Researcher: The target is a carrier domain-containing protein from Roseivirga echinicomitans: MSKKLKHPKEIVATALNISIDQLNEDSAYGKTPNWDSLNHVAIINDLETNFEIQIPDSEIENYLTMRAIIELYEKINKHSTGYNKE

The starting antibody Fv is: VH: QVQLVQSGAEVKKPGSSVKVSCKASGGTSSSFFISWVRQAPGQGLEWMGRIYRKNGNTNYAQKFQGRVTITADKSTSTAYMELSSLRSEDTAVYYCARLESTPKIGVSTLAYWGQGTLVTVSS VL: DIQMTQSPSSVSASVGDRVTITCRASQGINSHLAWYQQTPGKAPKLLIYAASNLQSGVPSRFSGSGSGTDFTLTISSLQPEDFATYYCQQSFDNPYTFGPGTKVDIK

The predicted pose of the binder on its target:
């Protein structure tokens, strides 16, 4: 059994107070409704709590798109020493 | 240098509660998760739960759900673990530890530990 | 809960010996495995994280390997300060659980 992490779409929709149906992989800061600077901080806080990670302040801007957040989710969910970066 | 300094040893009667403190000093404000782990005499390590100090979010091991409360005071950089309805089998050394987890690593570890607090539960 | 087992439960060894400790998880935990050293009367100390990564300040004689369910801690040449109990711990799912420990004693 694996740990049940909330899916990025659920986390972001909750933080932005919008319907999950309004999100897709191209959703982004400054493009998606309600995704502004203040709510980006809320997204980061919710990611930290749900994924049990600390995102350094210098890296907050790495997660300005849904695609980037999904990549983080997949990394945490599937971490393995057998999958090394080239 | 990060240090976690815990409150002193306690002797308690069965049925009472204990509250152990864990103060982060010399530390970085980037370490926001604090876990509590106990070790009964001659036994192994048992994870009890953790708090995200930034926002107070907690997660407890099912075994301790209902008896353990973990809290934090951001102004003093101190976390607390309170265990209620104490029994003799709760006699143990109680450790706080900083949970390290970053996007680069993608896993959680207990990187820094307090010195431990002996809690003895006896009649 | 994910059960962690360790083998052997204890080992007697001499300074300079190679020591190998194994850890097994009751289900796949990918590489969410850490190793800790504990000397009597002291808090545990992190040695290895993510199965194979050496923690800062830990001597290179310590190494970790494995993924999935089977993991190994190796001390290539045992030193006097290495006589301790070693614990593995999974952080894949809550509650985080520790192995029962392997005590390394002087022969």
């Amino acid at each position: 059994m694996s740990k049940k992490l909330k899916h990025p779409k659920e986390i972001v929709a909750t933080a932005l107070n919008i319907s999950i149906d309004q999100l897709n992989e191209d959703s982004a800061y400054g493009k998606t409704p309600n995704w502004d600077s203040l709510n980006h901080v809320a997204i980061i806080n919710d990611l930290e709590t749900n994924f049990e990670i600390q995102i350094p302040d210098s890296e907050i801007e790495n997660y300005l798109t849904m695609r980037a957040i999904i990549e983080l989710y997949e990394k945490i969910n599937k971490h393995s020493t057998g999958y090394n970066k080239e | 240098q990060v240090q976690l300094v815990q409150s002193g040893a306690e002797v308690k009667k069965p049925g009472s509660s204990v509250k152990v403190s864990c103060k982060a000093s010399g530390g970085t404000s980037s370490s926001f998760f604090i876990s509590w782990v106990r070790q009964a005499p001659g036994q192994g390590l048992e994870w009890m739960g953790r708090i995200y100090r930034k926002n107070g979010n907690t997660n407890y091991a099912q075994k301790f759900q209902g008896r353990v409360t973990i809290t934090a005071d951001k102004s003093t950089s101190t976390a607390y673990m309170e265990l209620s309805s104490l029994r003799s089998e709760d006699t143990a050394v109680y450790y706080c530890a900083r949970l390290e987890s970053t996007p680069k690593i993608g896993v959680s570890t207990l990187a820094y530990w307090g010195q431990g607090t002996l809690v003895t539960v006896s009649s | 809960d994910i059960q962690m087992t360790q083998s052997p439960s204890s080992v007697s060894a001499s300074v300079g010996d190679r020591v190998t400790i194994t850890c097994r998880a009751s289900q796949g935990i990918n590489s969410h495995l850490a190793w800790y050293q504990q000397t009597p009367g002291k808090a545990p100390k992190l040695l290895i994280y993510a199965a194979s990564n050496l923690q800062s300040g830990v001597p290179s004689r310590f190494s970790g390997s494995g993924s999935g369910t089977d993991f190994t801690l190796t001390i290539s040449s045992l030193q006097p300060e290495d006589f301790a109990t070693y614990y593995c711990q999974q952080s894949f799912d809550n509650p985080y659980t520790f192995g029962p420990g392997t005590k390394v004693d002087i022969k």

Modeller: All structures and binding changes here are computed predictions, not laboratory measurements.

Researcher: Numbering each chain sequentially, with H: for heavy, L: for light and target residues unprefixed, in which direction does H:S31→N/L:S91→Y push binding?

Modeller: Upward, in the prediction, making this mutant the reference, our best so far. In CDR-H1, H:S31 only grazes Q54, whereas H:N31 hydrogen-bonds to it. In CDR-L3, L:S91 has no steady contact, whereas L:Y91 hydrogen-bonds to K4. Both bonds use the antibody's backbone, so loop positioning may matter, but neither change can be credited alone.

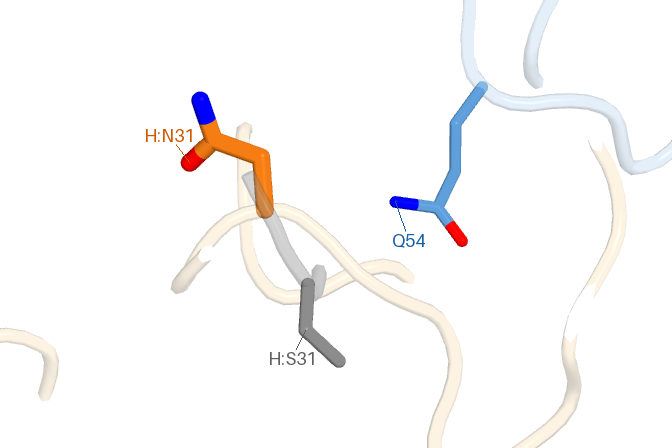
H:S31→N beside Q54, with the old side chain gray, the new one orange and target residues blue. Throughout, dashed lines are the polar contacts of just the one model drawn; only those that persist from model to model count as bonds in the text.

Researcher: What does H:I34→L do to affinity?

Modeller: It raises predicted affinity and is kept. Neither side chain at this CDR-H1 position steadily touches the target, so the effect is probably indirect. The pose shifts: L:D93 gains hydrogen bonds to S2 and the K3 backbone, and L:N94 meets K3, while H:R50 loses contacts with T49 and E52.

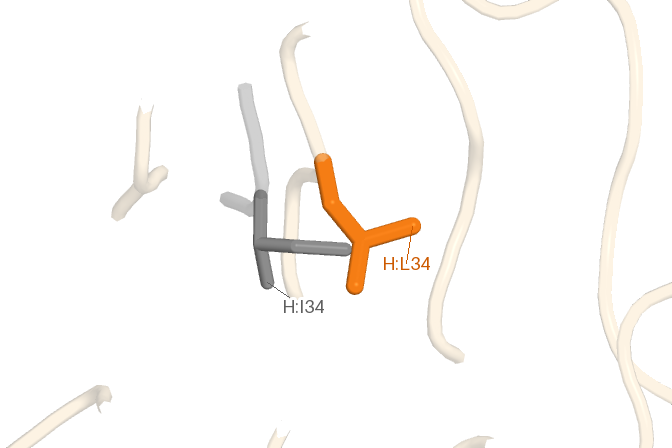
H:I34→L, with no target residue near enough to draw.

Researcher: How would H:N57→D/H:S101→V change the interaction?

Modeller: It would be expected to weaken it greatly, leaving no reliable pose. In the reference, H:N57 in CDR-H2 rests on T49, while H:S101 in CDR-H3 lies against I53 and pairs backbones with Q54. Aspartate may be repelled by the acidic E48 and E52, or branched valine may crowd that pairing.

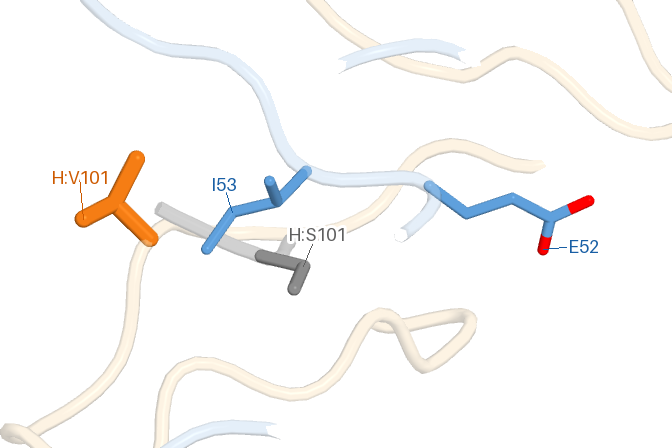
H:S101→V laid onto the reference pose, beside E52 and I53.

Researcher: Does L:H32→F/L:F92→L compromise binding relative to the reference?

Modeller: No, it's a predicted improvement and becomes the reference. In CDR-L1, histidine's hydrogen bonds to the I76 and N77 backbones give way to phenylalanine packing against K4 and I76. Where L:F92 merely brushes K3, L:L92 nestles against S2 and L5, its backbone hydrogen-bonding to S2. The pose shifts too. Better nonpolar fit plausibly explains the pair's gain.

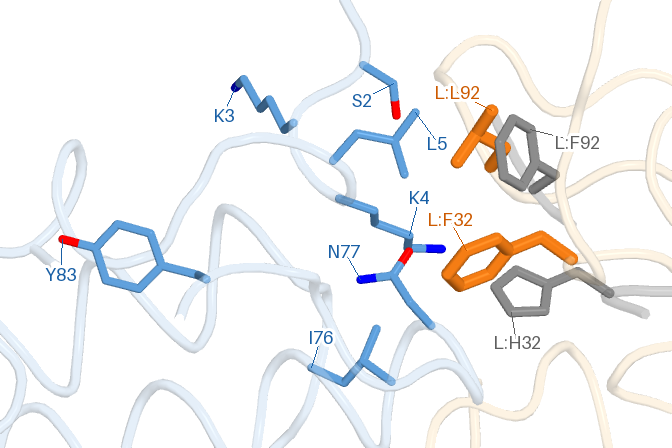
L:H32→F/L:F92→L among S2, K3, K4, L5, I76 and N77.

Researcher: Which way does H:K54→H/L:L92→Q push binding?

Modeller: Sharply downward, as modelled. H:K54 in CDR-H2 forms a salt bridge with E48; histidine, usually neutral, contacts N45 instead. L:Q92 hydrogen-bonds to the S2 backbone and touches K3, but lacks leucine's packing against L5. Either the lost charge pair or the lost nonpolar contact could be responsible.

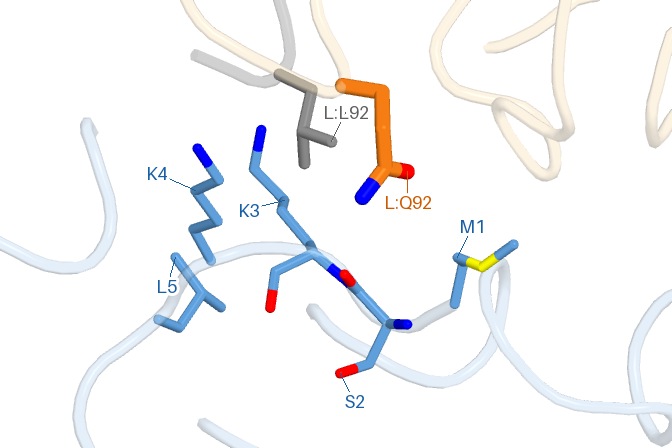
L:L92→Q beside target residues M1 through L5.

Researcher: What does H:R53→L do to affinity for the target?

Modeller: It raises computed affinity, so this mutant becomes the reference. Neither residue at this CDR-H2 position holds a steady target contact. H:N31 gains packing against Q54, but the contacts don't clearly explain the result.

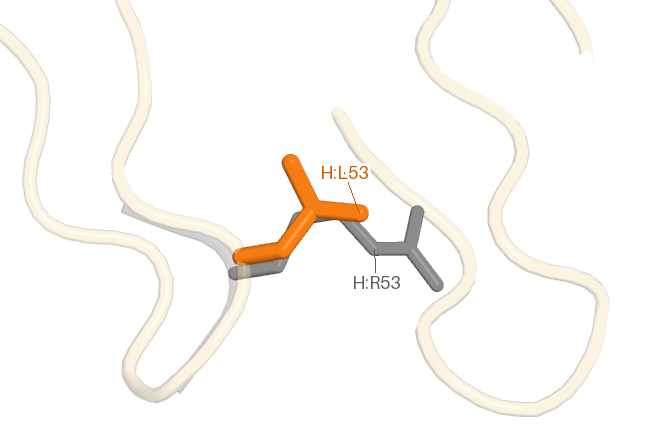
H:R53→L, with no target residue within drawing range.

Researcher: How would H:N31→I/L:A50→T alter the interaction?

Modeller: It would weaken it greatly, by prediction. H:N31's packing against Q54 is replaced by a hydrogen bond from isoleucine's backbone. In CDR-L2, alanine skims H79 and S80, while threonine skims K78. Polar Q54 may prefer an amide neighbour, though these small differences hardly explain so large a drop.

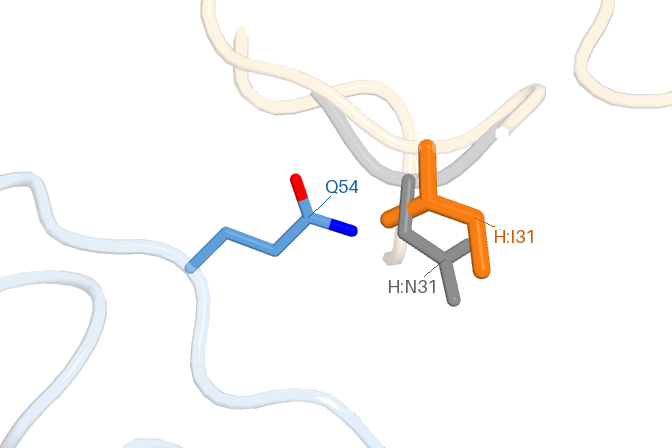
H:N31→I beside Q54.

Researcher: Does H:F33→L/H:K54→Y compromise binding?

Modeller: Yes, predicted binding falls steeply, and no dependable pose emerges. In the reference, H:F33 in CDR-H1 lies against E52 and I53, while H:K54 bonds with N45 and E48 on a target helix. The mutant gives up both a flat ring at the first site and a positive charge at the second; either loss could matter.

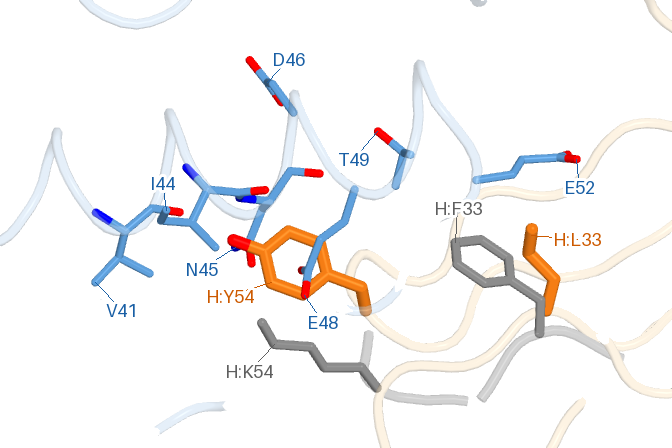
H:F33→L/H:K54→Y laid onto the reference pose, near N45, E48, T49 and E52.

Researcher: In which direction does H:F33→N alone push binding?

Modeller: Far downward in the prediction, again without a trustworthy pose. This isolates the position: small, polar asparagine probably cannot replace the broad surface that phenylalanine offers E52 and I53.

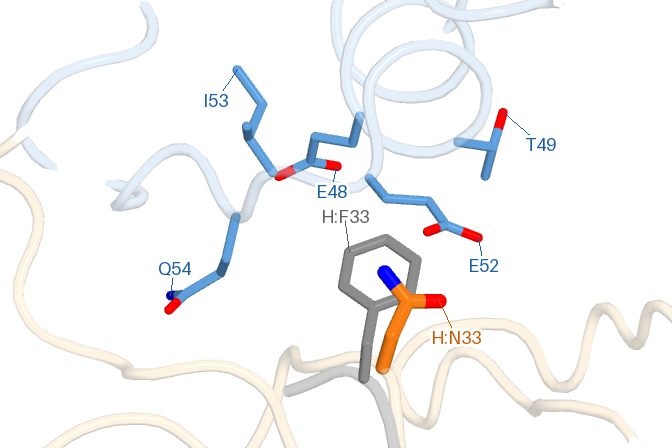
H:F33→N laid onto the reference pose, near E52, I53 and Q54.

Researcher: What does H:Y52→N/L:A50→E do to affinity?

Modeller: It greatly reduces predicted affinity, leaving the new contacts uncertain. H:Y52 in CDR-H2 hydrogen-bonds to E48 and packs against E48 and Q54, a span asparagine probably cannot cover. Glutamate also adds bulk and charge where L:A50 skims H79 and S80, which may contribute.

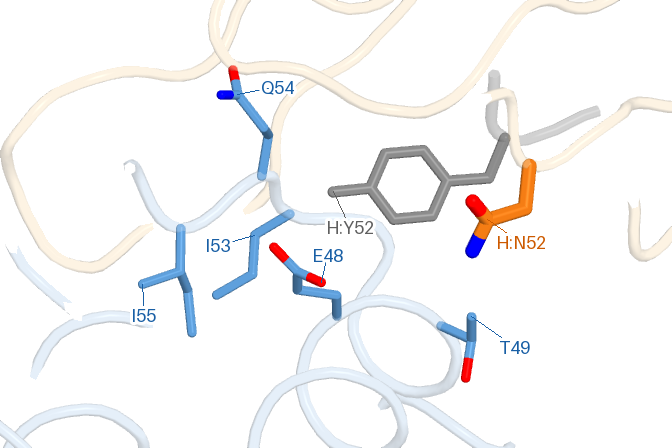
H:Y52→N laid onto the reference pose, near E48, T49 and Q54.

Researcher: How would H:S101→H/L:L92→K change the interaction?

Modeller: It would be expected to weaken it severely, with no convincing pose. Histidine may be too bulky where serine sits against I53 and the Q54 backbone. Lysine replaces the leucine covering S2 and L5, and might be repelled by the target's K3 and K4.

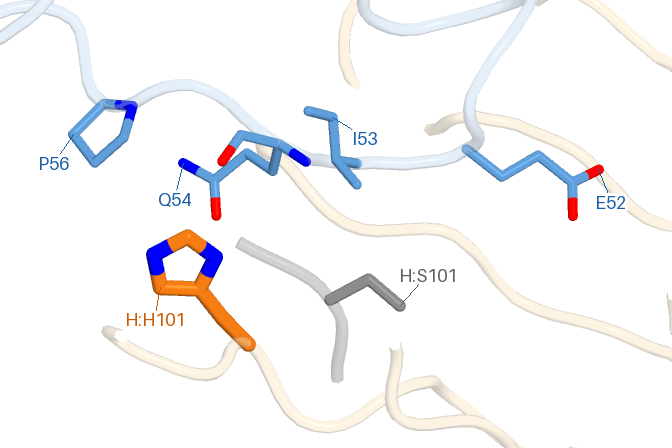
H:S101→H laid onto the reference pose, near E52, I53, Q54 and P56.

Researcher: Does H:T102→G/L:S31→P compromise binding relative to the reference?

Modeller: Yes, modelled binding is weaker. Threonine and glycine in CDR-H3 both just graze I53 and Q54. In CDR-L1, proline still touches S80 but loses serine's backbone hydrogen bond to it and the contact with T81. Proline's lack of a backbone NH could explain this, although glycine may also loosen its own loop.

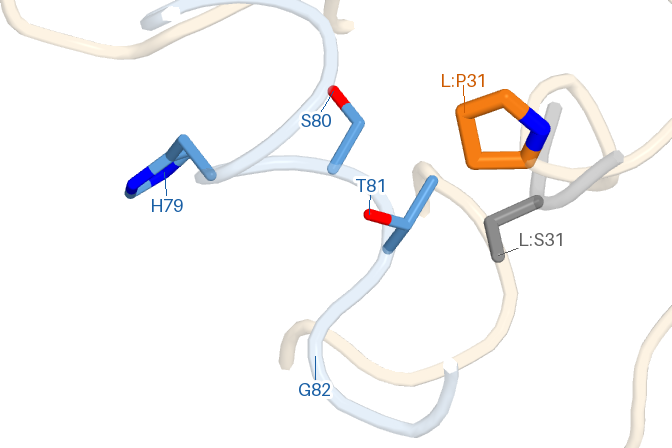
L:S31→P beside H79, S80, T81 and G82.

Researcher: Which way does H:Y52→S/L:N53→L move binding?

Modeller: Steeply downward, by prediction, and the pose becomes unreliable. L:N53 in CDR-L2 hardly reaches H79, so losing tyrosine's contacts with E48 and Q54 seems the likelier cause, though neither change is isolated.

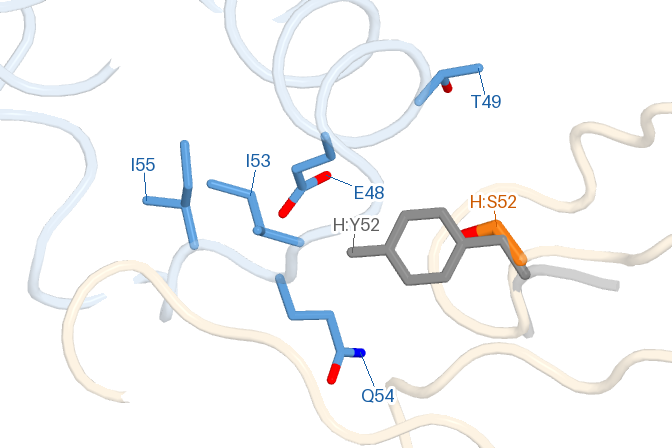
H:Y52→S near E48, T49, I53, Q54 and I55.

Researcher: What does L:F32→L do to affinity?

Modeller: It reduces computed affinity. In the current reference, the ring lies against K4 and S80; leucine keeps only S80. H:V107 also loses K4, and L:L92 loses its backbone bond to S2. The ring's breadth, beyond simple hydrophobicity, seems to help seat the target's N-terminal end.

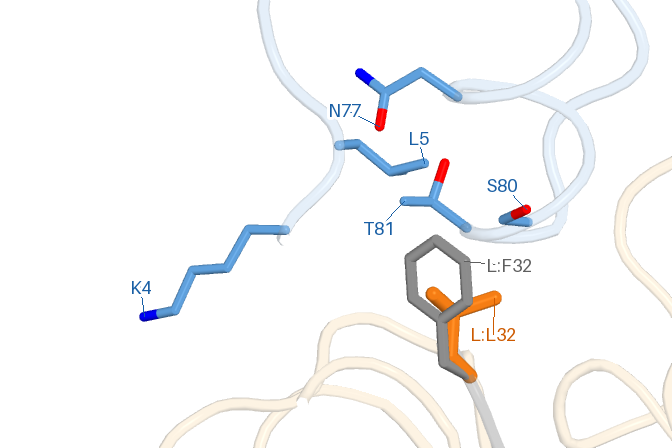
L:F32→L among K4, L5, N77, S80 and T81.

Researcher: How would H:F33→T/L:L92→W affect the interaction?

Modeller: It would weaken it greatly, as modelled, with no credible pose. Threonine probably cannot cover E52 and I53 as phenylalanine does, and tryptophan may overfill leucine's place beside S2 and L5.

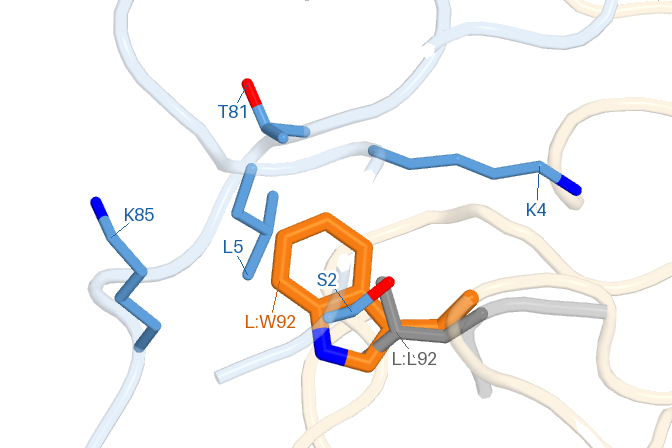
L:L92→W laid onto the reference pose, near S2, K4, L5, T81 and K85.

Researcher: Does H:R50→Y compromise binding?

Modeller: Yes, heavily, in the prediction. H:R50 in CDR-H2 forms a salt bridge with E52. Tyrosine still touches and hydrogen-bonds to E52, but the pose shifts, and H:N31, H:N57 and H:L99 lose their packing against Q54, T49 and E52, respectively. A neutral hydrogen bond appears a poor substitute for the charge pair.

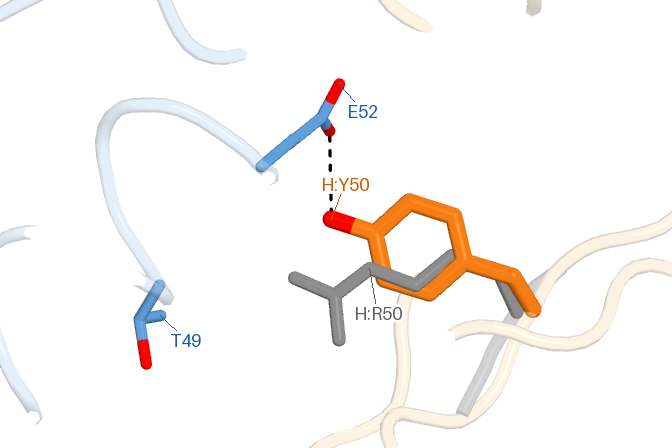
H:R50→Y beside T49 and E52.

Researcher: Which design is best overall?

Modeller: The one carrying H:S31→N/H:I34→L/H:R53→L/L:H32→F/L:S91→Y/L:F92→L. Its interface is confidently modelled, and it is predicted to bind far better than the start: VH: QVQLVQSGAEVKKPGSSVKVSCKASGGTSSNFFLSWVRQAPGQGLEWMGRIYLKNGNTNYAQKFQGRVTITADKSTSTAYMELSSLRSEDTAVYYCARLESTPKIGVSTLAYWGQGTLVTVSS VL: DIQMTQSPSSVSASVGDRVTITCRASQGINSFLAWYQQTPGKAPKLLIYAASNLQSGVPSRFSGSGSGTDFTLTISSLQPEDFATYYCQQYLDNPYTFGPGTKVDIK

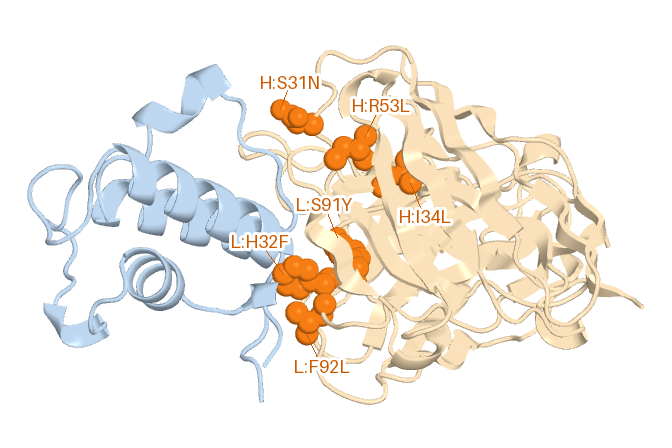
The final complex, target pale blue and binder pale orange, with side chains that differ from the start as orange spheres.

Researcher: What does this target want from a binder?

Modeller: The predictions favor positive charges at H:R50 and probably H:K54, facing E52 and E48, with aromatic rings at H:F33 and probably H:Y52 against the same acidic patch and adjoining loop. Around Q54 they appear to favor polar H:N31 and small H:S101, while H:P103 covers I55 and L72.

Against the target's terminal segments, they favor aromatic L:F32 and, less certainly, medium-sized nonpolar L:L92 and a backbone at L:S31 free to bond with S80. Leucines at H:34 and H:53 help without steady target contact.

They disfavor removing those charges or rings. Judging only from paired changes, they also disfavor acid at H:57, bulk at H:101, proline at L:31, and polar, charged or oversized side chains at L:92.